# Side-chain changes in a minibinder against a stress-response A/B barrel protein

A proline set within a helix, where its ring offers a nonpolar surface and its backbone has no amide hydrogen to donate, is the most distinctive residue of the site studied here. The site belongs to a stress-response A/B barrel domain-containing protein from Eubacteriales, and the binder was a helical miniprotein of 94 residues. All structures and binding effects were predicted by computation, and none was measured.

Target sequence: MVRHIVSWNFKPELTEQQRKELAAQVVEQLNALQGQIPGLVHIQAHCPPMDSSNCDLVLYSEVSCPEDLPAYQNHPAHQAVLPLIKENFCDRRCCDF

Starting binder sequence: NFEKKFKKAFKKYLKEMKKKIKKAKKKGASKEEIRQIGFRIKLKASTKQGLIYLEEVEERKRKGEDTKKVLKLHKKLHKKYKKKLSEELKKLLN

In silico complex, binder last:
């Protein structure tokens, strides 16, 4: 099993109200990937995560094996969500273990 | 066709944006409130564009057709129509 963890920050130009609406949308769309992608065992998004965190969005995912990671990332359902993230978030960091 | 669906969605959301902003201006809305309306409409458009992309992928899979070009076209059209909505929002802020 591979644990794929990604974090981002909001783009600095977003207002508090924009952040609130964006957070609801991105969490909903990312969590909706659960059950749609072969090899994706678990997915959970938080925006914001707990206040001890230094990022604005975290995506925790589990894939069955290393080969399933690129399959997940390239899946149409995942690709459909990416523009929302790329347009509104920055400072992507990734950790796989 | 796929491109027609994107253009139709853009026209729908642009019309909605103009209508809502015109109404908000008549009520004395600030520029910040108008930007918020534009942002919400752009989020709706992005969501609809993702759904149109998924529908096209499923349709081509059912017909045994190639789907790789759909992703590239989706990214191109999404960027194009986001830019067009942003340009129209700028005009409405003046």
């Amino acid at each position: 099993m591979v644990r794929h963890i990604v974090s981002w920050n909001f783009k600095p130009e977003l207002t508090e109200q924009q952040r609130k609406e964006l957070a609801a949308q991105v969490v909903e769309q990312l969590n909706a990937l659960q059950g749609q992608i072969p090899g994706l065992v678990h997915i959970q998004a938080h925006c914001p995560p707990m206040d001890s965190s230094n990022c604005d969005l975290v995506l925790y995912s589990e894939v069955s094996c290393p080969e399933d990671l690129p399959a997940y990332q390239n899946h149409p359902a995942h690709q459909a969500v990416l523009p929302l993230i790329k347009e509104n978030f920055c400072d992507r960091r990734c950790c796989d273990f | 066709n796929f491109e027609k669906k994107f253009k139709k969605a853009f026209k729908k959301y642009l019309k909605e944006m103009k209508k809502k902003i015109k109404k908000a201006k008549k009520k004395g809305a600030s520029k910040e409130e108008i930007r918020q309306i534009g942002f919400r409409i752009k989020l709706k458009a992005s969501t609809k564009q993702g759904l149109i992309y998924l529908e096209e992928v499923e349709e081509r899979k059912r017909k045994g057709e190639d789907t790789k070009k759909v992703l590239k076209l989706h990214k191109k059209l999404h960027k194009k129509y986001k830019k067009k909505l942003s340009e129209e929002l700028k005009k409405l802020l003046n």

In the starting model, the binder's second helix ran from target L14, Q18, E21 and L22 across to target P76 and A80. Its third helix met target Q79, the proline P83, and E87. Each variant was made from the best design so far and compared with it.

## 1. Position 39

The first change was F to L at position 39, in the binder's second helix, where the ring had rested against target L14 and Q18. With leucine, the binder appeared in the prediction to bind much less tightly, and the change was discarded. No reliable placement on the target emerged. Leucine is also hydrophobic, so the site probably needed the size or flat face of the ring.

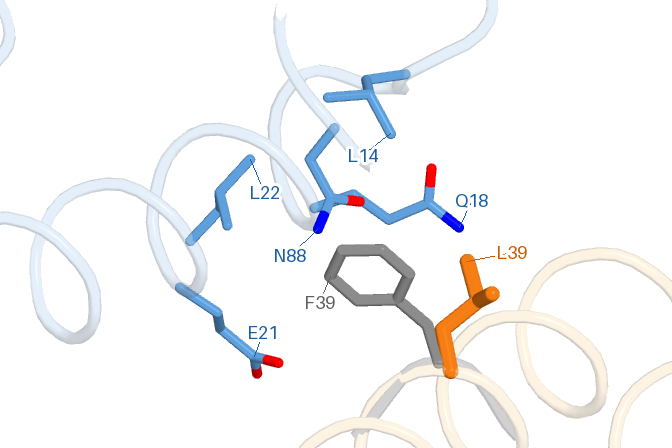
F to L at position 39, overlaid on the earlier design's pose near target L14, Q18 and L22, with the old side chain gray, the new one orange and target residues blue. Only one of the repeated predictions is pictured each time, with dashes for its possible hydrogen bonds; the text counts only contacts that most of the models share.

## 2. Position 78

In the third helix, H to Y at position 78 replaced a histidine that touched target P83 and E87 and hydrogen-bonded to the latter. The computed effect was to boost binding, and the change was kept. Tyrosine preserved the P83 contact and the hydrogen bond, while binder K82 gained a salt bridge to target E87 and binder T47 a hydrogen bond to target Q25. The larger ring may have covered the proline better while still offering the glutamate a donor.

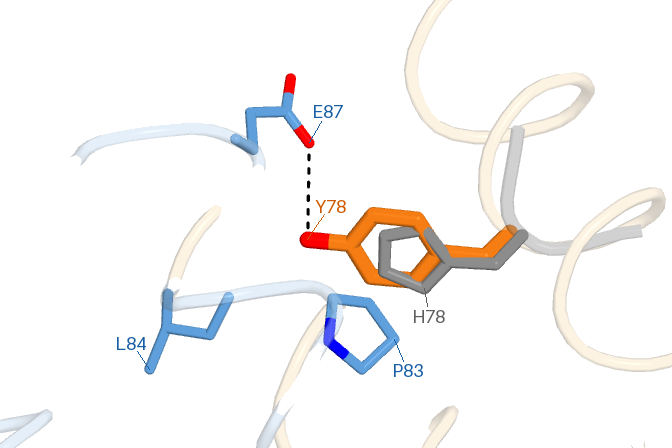
H to Y at position 78, beside target P83, L84 and E87.

## 3. Position 74

One helical turn away, H to Y at position 74 replaced a histidine that only grazed target P83. Incorporating it was predicted to raise affinity greatly, and it joined Y78 in the best design so far. The new ring lay against target A80 and P83 and hydrogen-bonded to the A80 backbone. Binder Y78 also settled against target E87, although binder L54 left target A77. Tyrosine's extra reach probably filled space that histidine had left open.

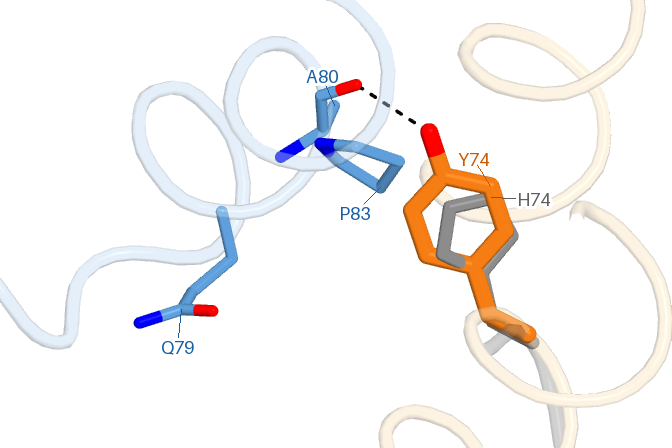
H to Y at position 74, beside target Q79, A80 and P83.

## 4. Position 74

The change Y to Q at position 74 removed the ring that met target A80 and P83 and bonded to the A80 backbone. It likely made a looser binder, according to the prediction, and Y74 stayed. Glutamine scarcely reached P83. Binder Q49 picked up a hydrogen bond to the A80 backbone, but binder L43 and T47 lost their hold on target Q25. As with histidine, a smaller polar side chain seemed a poor match for this nonpolar patch.

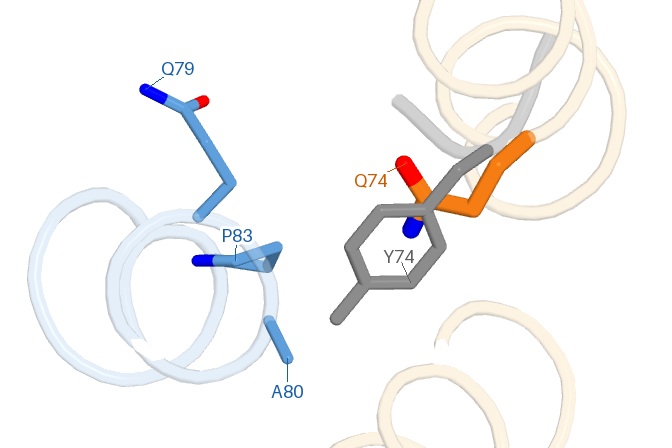
Y to Q at position 74, beside target Q79, A80 and P83.

## 5. Positions 36 and 57

This variant combined Q to L at position 36 with V to A at position 57. The glutamine had touched target Q17 and Q18, and the valine target P76. When evaluated, it was predicted to bind about as strongly as the best design so far, and it was not retained. Both replacements kept their partners, while binder L54 traded target A80 for A77. These positions, at opposite ends of the second helix's footprint, seemed to allow some latitude.

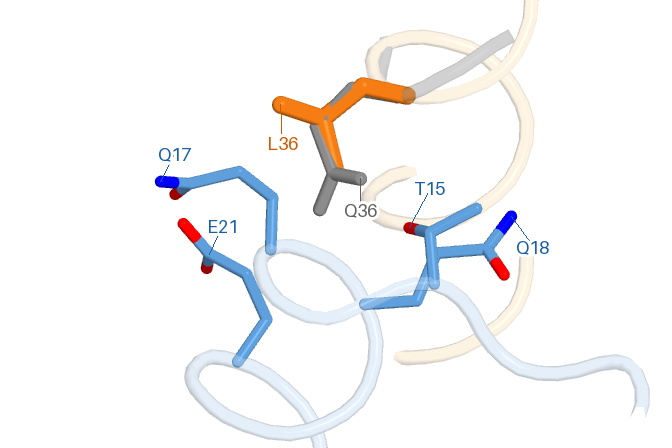
Q to L at position 36, near target T15, Q17, Q18 and E21.

## 6. Positions 40 and 78

Here R to N at position 40 accompanied Y to K at position 78. The arginine had formed a salt bridge with target E21, and the tyrosine had touched target P83 and hydrogen-bonded to E87 and the L84 backbone. By the model's reckoning, the variant was a far weaker binder, and it was set aside. N40 still touched E21 but had no charge to pair with it. K78 kept only P83, forming no bridge to E87 despite its positive charge. Either loss could have been responsible.

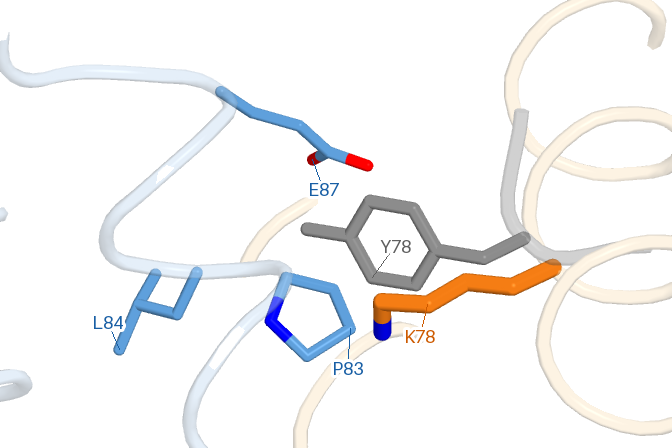
Y to K at position 78, beside target P83, L84 and E87.

## 7. Position 47

The change T to S at position 47 took a methyl group from a residue that hydrogen-bonded to target Q25 and Q29. With serine, the modelled binder appeared to bind about as tightly, and threonine remained. Serine merely brushed the glutamines. Their hydrogen bonds may have been worth little because water could satisfy the same groups.

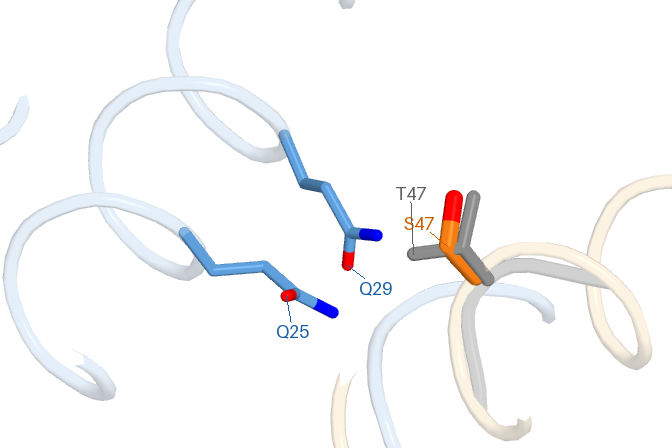
T to S at position 47, near target Q25 and Q29.

## 8. Positions 36 and 53

The next variant paired Q to Y at position 36 with Y to V at position 53. The glutamine had contacted target Q17 and Q18, while the tyrosine spanned target P76, Q79 and A80. Their joint effect was to reduce predicted binding sharply, and neither was kept. The binder could not be positioned with confidence. Valine may have been too short to span its patch, or the new ring may have crowded its neighbours.

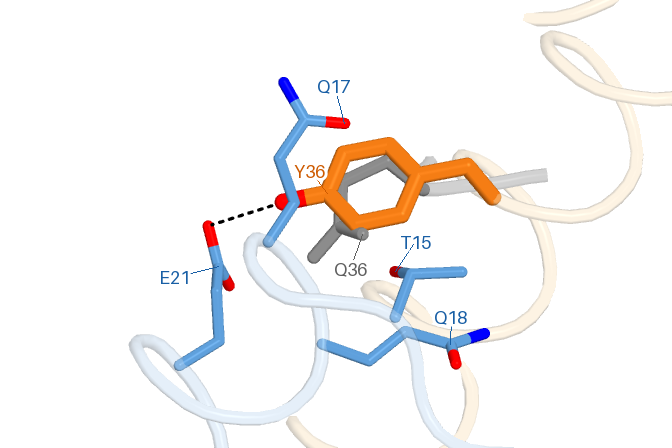
Q to Y at position 36, near target T15, Q17, Q18 and E21.

## 9. Positions 43 and 75

In this variant, L to G at position 43 came with K to Y at position 75. The leucine had nestled against target E21, L22 and Q25, and the lysine sat near the like charge of target K86. Incorporating both was predicted to lower affinity greatly, so they were dropped. The binder shifted on the target. G43 retained only a backbone hydrogen bond to Q25, while Y75 bonded to target Q79 and touched P83. Glycine plausibly left a cavity and loosened the helix, though its effect was not isolated.

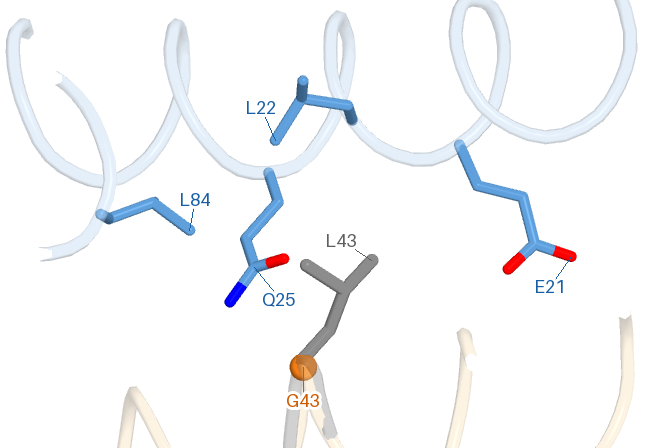
L to G at position 43, near target E21, L22, Q25 and L84.

## 10. Position 18

The change K to I at position 18 fell in the binder's first helix, where the lysine had no lasting contact with the target. The prediction suggested a binder neither tighter nor looser, and lysine stayed. Isoleucine also remained clear of the target, which probably explained the indifference.

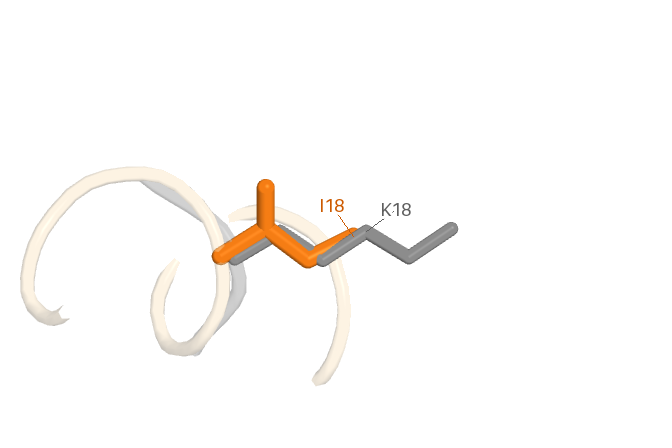
K to I at position 18, with no target residue near enough to be drawn.

## 11. Position 50

The change G to R at position 50 placed a long side chain where glycine had just skimmed target A80. On evaluation, the variant was expected to bind about as strongly as the best design so far, and it was not adopted. Arginine reached target Q29, A80 and V81, while binder Y53 lost target Q79. There was room for it, but the cost of confining a flexible, charged side chain may have offset the added contact.

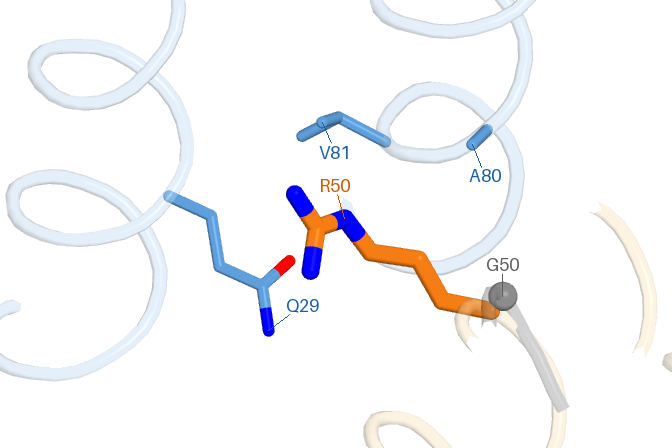
G to R at position 50, beside target Q29, A80 and V81.

## 12. Positions 53 and 54

This variant joined Y to V at position 53 and L to S at position 54. Both original residues had covered target P76 and A80, and the tyrosine also met Q79. By the model's reckoning, it was a much weaker binder, and it went no further. Its arrangement on the target was uncertain. Shrinking both neighbours probably uncovered the nonpolar patch, but their shares could not be separated.

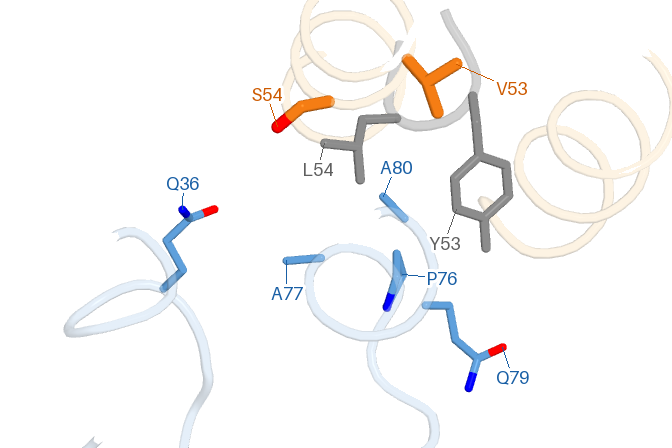
Y to V at position 53 and L to S at position 54, near target P76, A77, Q79 and A80.

## 13. Positions 39 and 43

Methionine entered twice, as F to M at position 39 and L to M at position 43. The phenylalanine had touched target L14, Q18 and L22, and the leucine target E21, L22 and Q25. With these changes, the binder appeared in the model to bind far less tightly, and both were rejected. No trustworthy complex was obtained. Flexible chains may have fitted poorly around L22, in keeping with the earlier sensitivity of position 39 to shape.

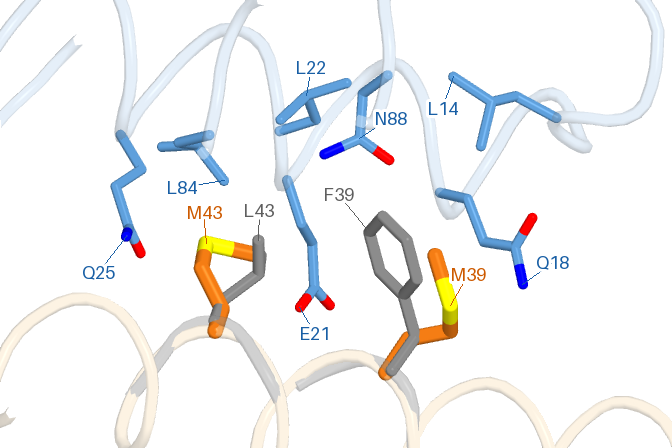
F to M at position 39 and L to M at position 43, overlaid on the earlier design's pose near target L14, Q18, E21, L22 and Q25.

## 14. Positions 53 and 82

Next came Y to F at position 53 with K to R at position 82. The tyrosine had lain across target P76, Q79 and A80, and the lysine had formed a salt bridge with target E87. Together they left predicted binding essentially as it was, and were not carried forward. Phenylalanine kept the same partners and arginine kept the bridge. The hydroxyl at position 53 therefore seemed dispensable, provided the ring remained.

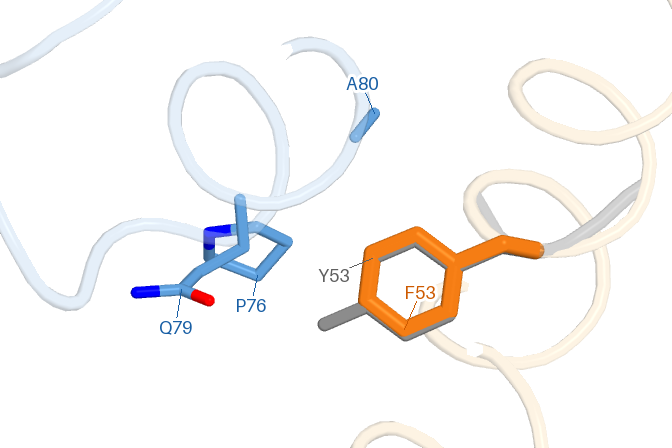
Y to F at position 53, beside target P76, Q79 and A80.

## 15. Positions 39 and 53

Here F to Y at position 39 was combined with Y to V at position 53. The original rings had met target L14, Q18 and L22, and target P76, Q79 and A80, respectively. Incorporating the pair was computed to cut affinity severely, and it was discarded. The model gave no dependable binding arrangement. Every variant with V53 had fared this way, which cast suspicion on valine, although a hydroxyl near the target's leucines could also have been costly.

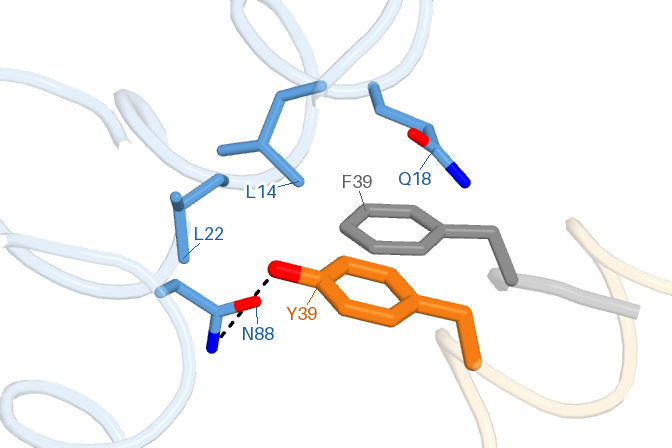
F to Y at position 39, near target L14, Q18, L22 and N88.

## 16. Position 54

The change L to Y at position 54 enlarged a residue that rested on target P76 and A80. It likely made the binder neither tighter nor looser, as modelled, and leucine was retained. Tyrosine kept P76 and exchanged A80 for A77, while binder L43 lost some contact with target Q25. The position seemed to accept a ring without profiting from it.

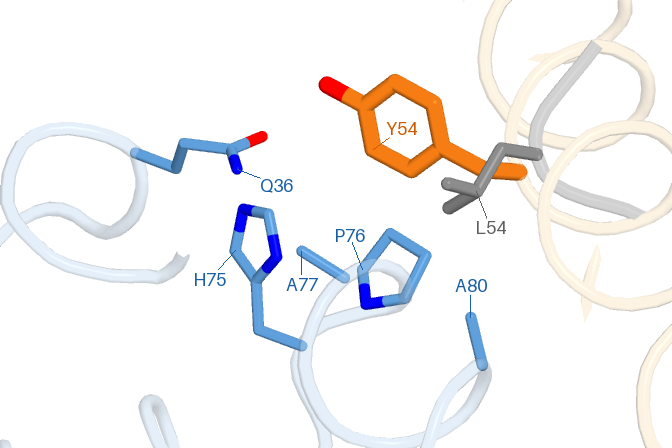
L to Y at position 54, near target H75, P76, A77 and A80.

## 17. Positions 47 and 82

This variant combined T to S at position 47 with K to M at position 82. The threonine had hydrogen-bonded to target Q25 and Q29, and the lysine had paired with target E87. When evaluated, it was predicted to bind more strongly, and both changes joined Y74 and Y78 in the best design so far. Serine again only brushed its glutamines. Methionine lay against E87, whose salt bridge passed to binder K42. Because serine alone had been neutral, methionine was the likelier source of the gain, perhaps by easing competition between lysines for the glutamate.

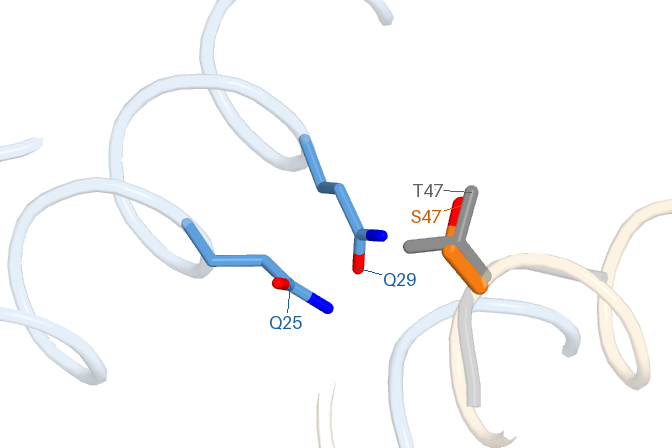
T to S at position 47, near target Q25 and Q29.

## 18. Positions 36 and 71

Here Q to L at position 36 accompanied L to I at position 71. The glutamine had touched target Q17 and Q18 and hydrogen-bonded to E21, and the leucine had met target Q79. By the model's reckoning, the variant was about as good a binder as the best design so far, which stayed unchanged. Both replacements preserved the packing. The lost hydrogen bond seemed to matter little, perhaps because binder R40 still engaged E21.

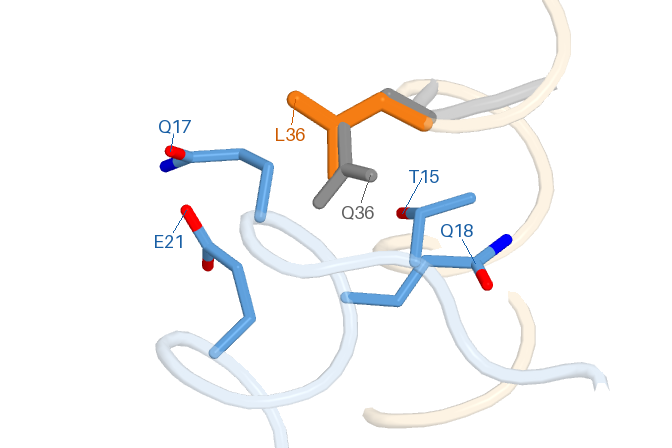
Q to L at position 36, near target T15, Q17, Q18 and E21.

## 19. Position 53

The change Y to E at position 53 put an acid in place of the ring covering target P76, Q79 and A80. With glutamate, the binder was predicted to bind much less tightly, and tyrosine stayed. Glutamate hardly reached P76 and A80 and left Q79 altogether. A carboxylate is costly to strip of water beside nonpolar residues. Together with the valine and phenylalanine variants, this suggested that the patch needed an aromatic face.

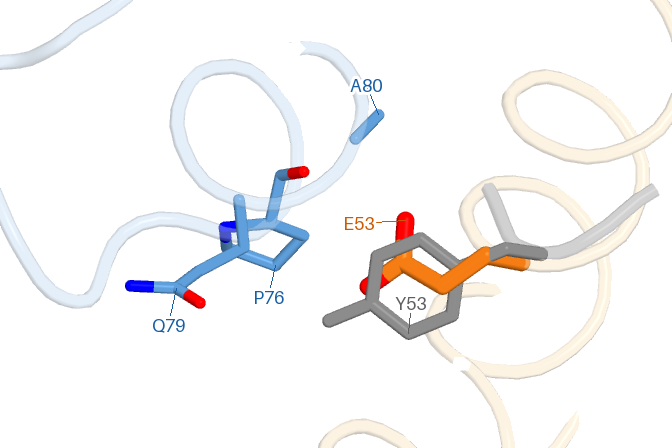
Y to E at position 53, beside target P76, Q79 and A80.

## What the target wanted from a binder

The best design overall came from variant 17 and carried T to S at position 47, H to Y at positions 74 and 78, and K to M at position 82. Its interface was modelled with confidence, and its predicted binding was far better than that of the starting design.

Final binder sequence: NFEKKFKKAFKKYLKEMKKKIKKAKKKGASKEEIRQIGFRIKLKASSKQGLIYLEEVEERKRKGEDTKKVLKLYKKLYKKYMKKLSEELKKLLN

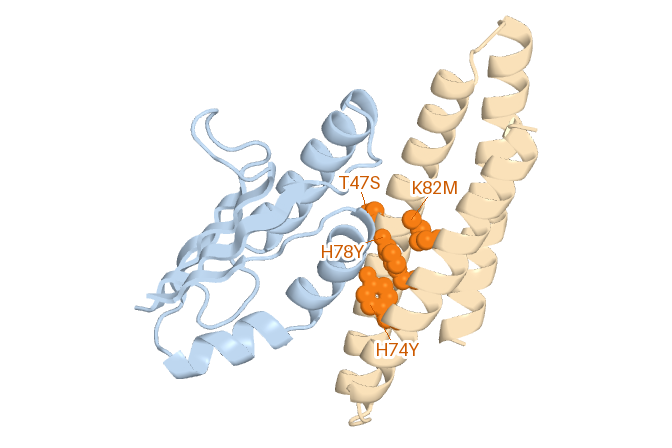
The final complex, with the target pale blue, the binder pale orange and the side chains that differ from the start shown as orange spheres.

The predictions favored aromatic rings over the target's prolines. Binder Y74 and Y78 flanked target P83 and added hydrogen bonds to the target backbone and E87, while tyrosine or phenylalanine at position 53 covered target P76 and A80. Near target L14 and L22, they favored phenylalanine at position 39 and, less certainly, leucine at position 43. Target E21 and E87 were paired with binder R40 and K42, and neutral methionine appeared preferable at position 82.

Binder positions 18, 47, 50 and 54 tolerated the replacements tried singly, and positions 36, 57 and 71 accepted modest changes in pairs, without predicted gain. The predictions argued against leucine at position 39, smaller polar residues at position 74 and an acid at position 53. Paired changes also counselled against valine at position 53, glycine at position 43, and giving up R40 and Y78 together.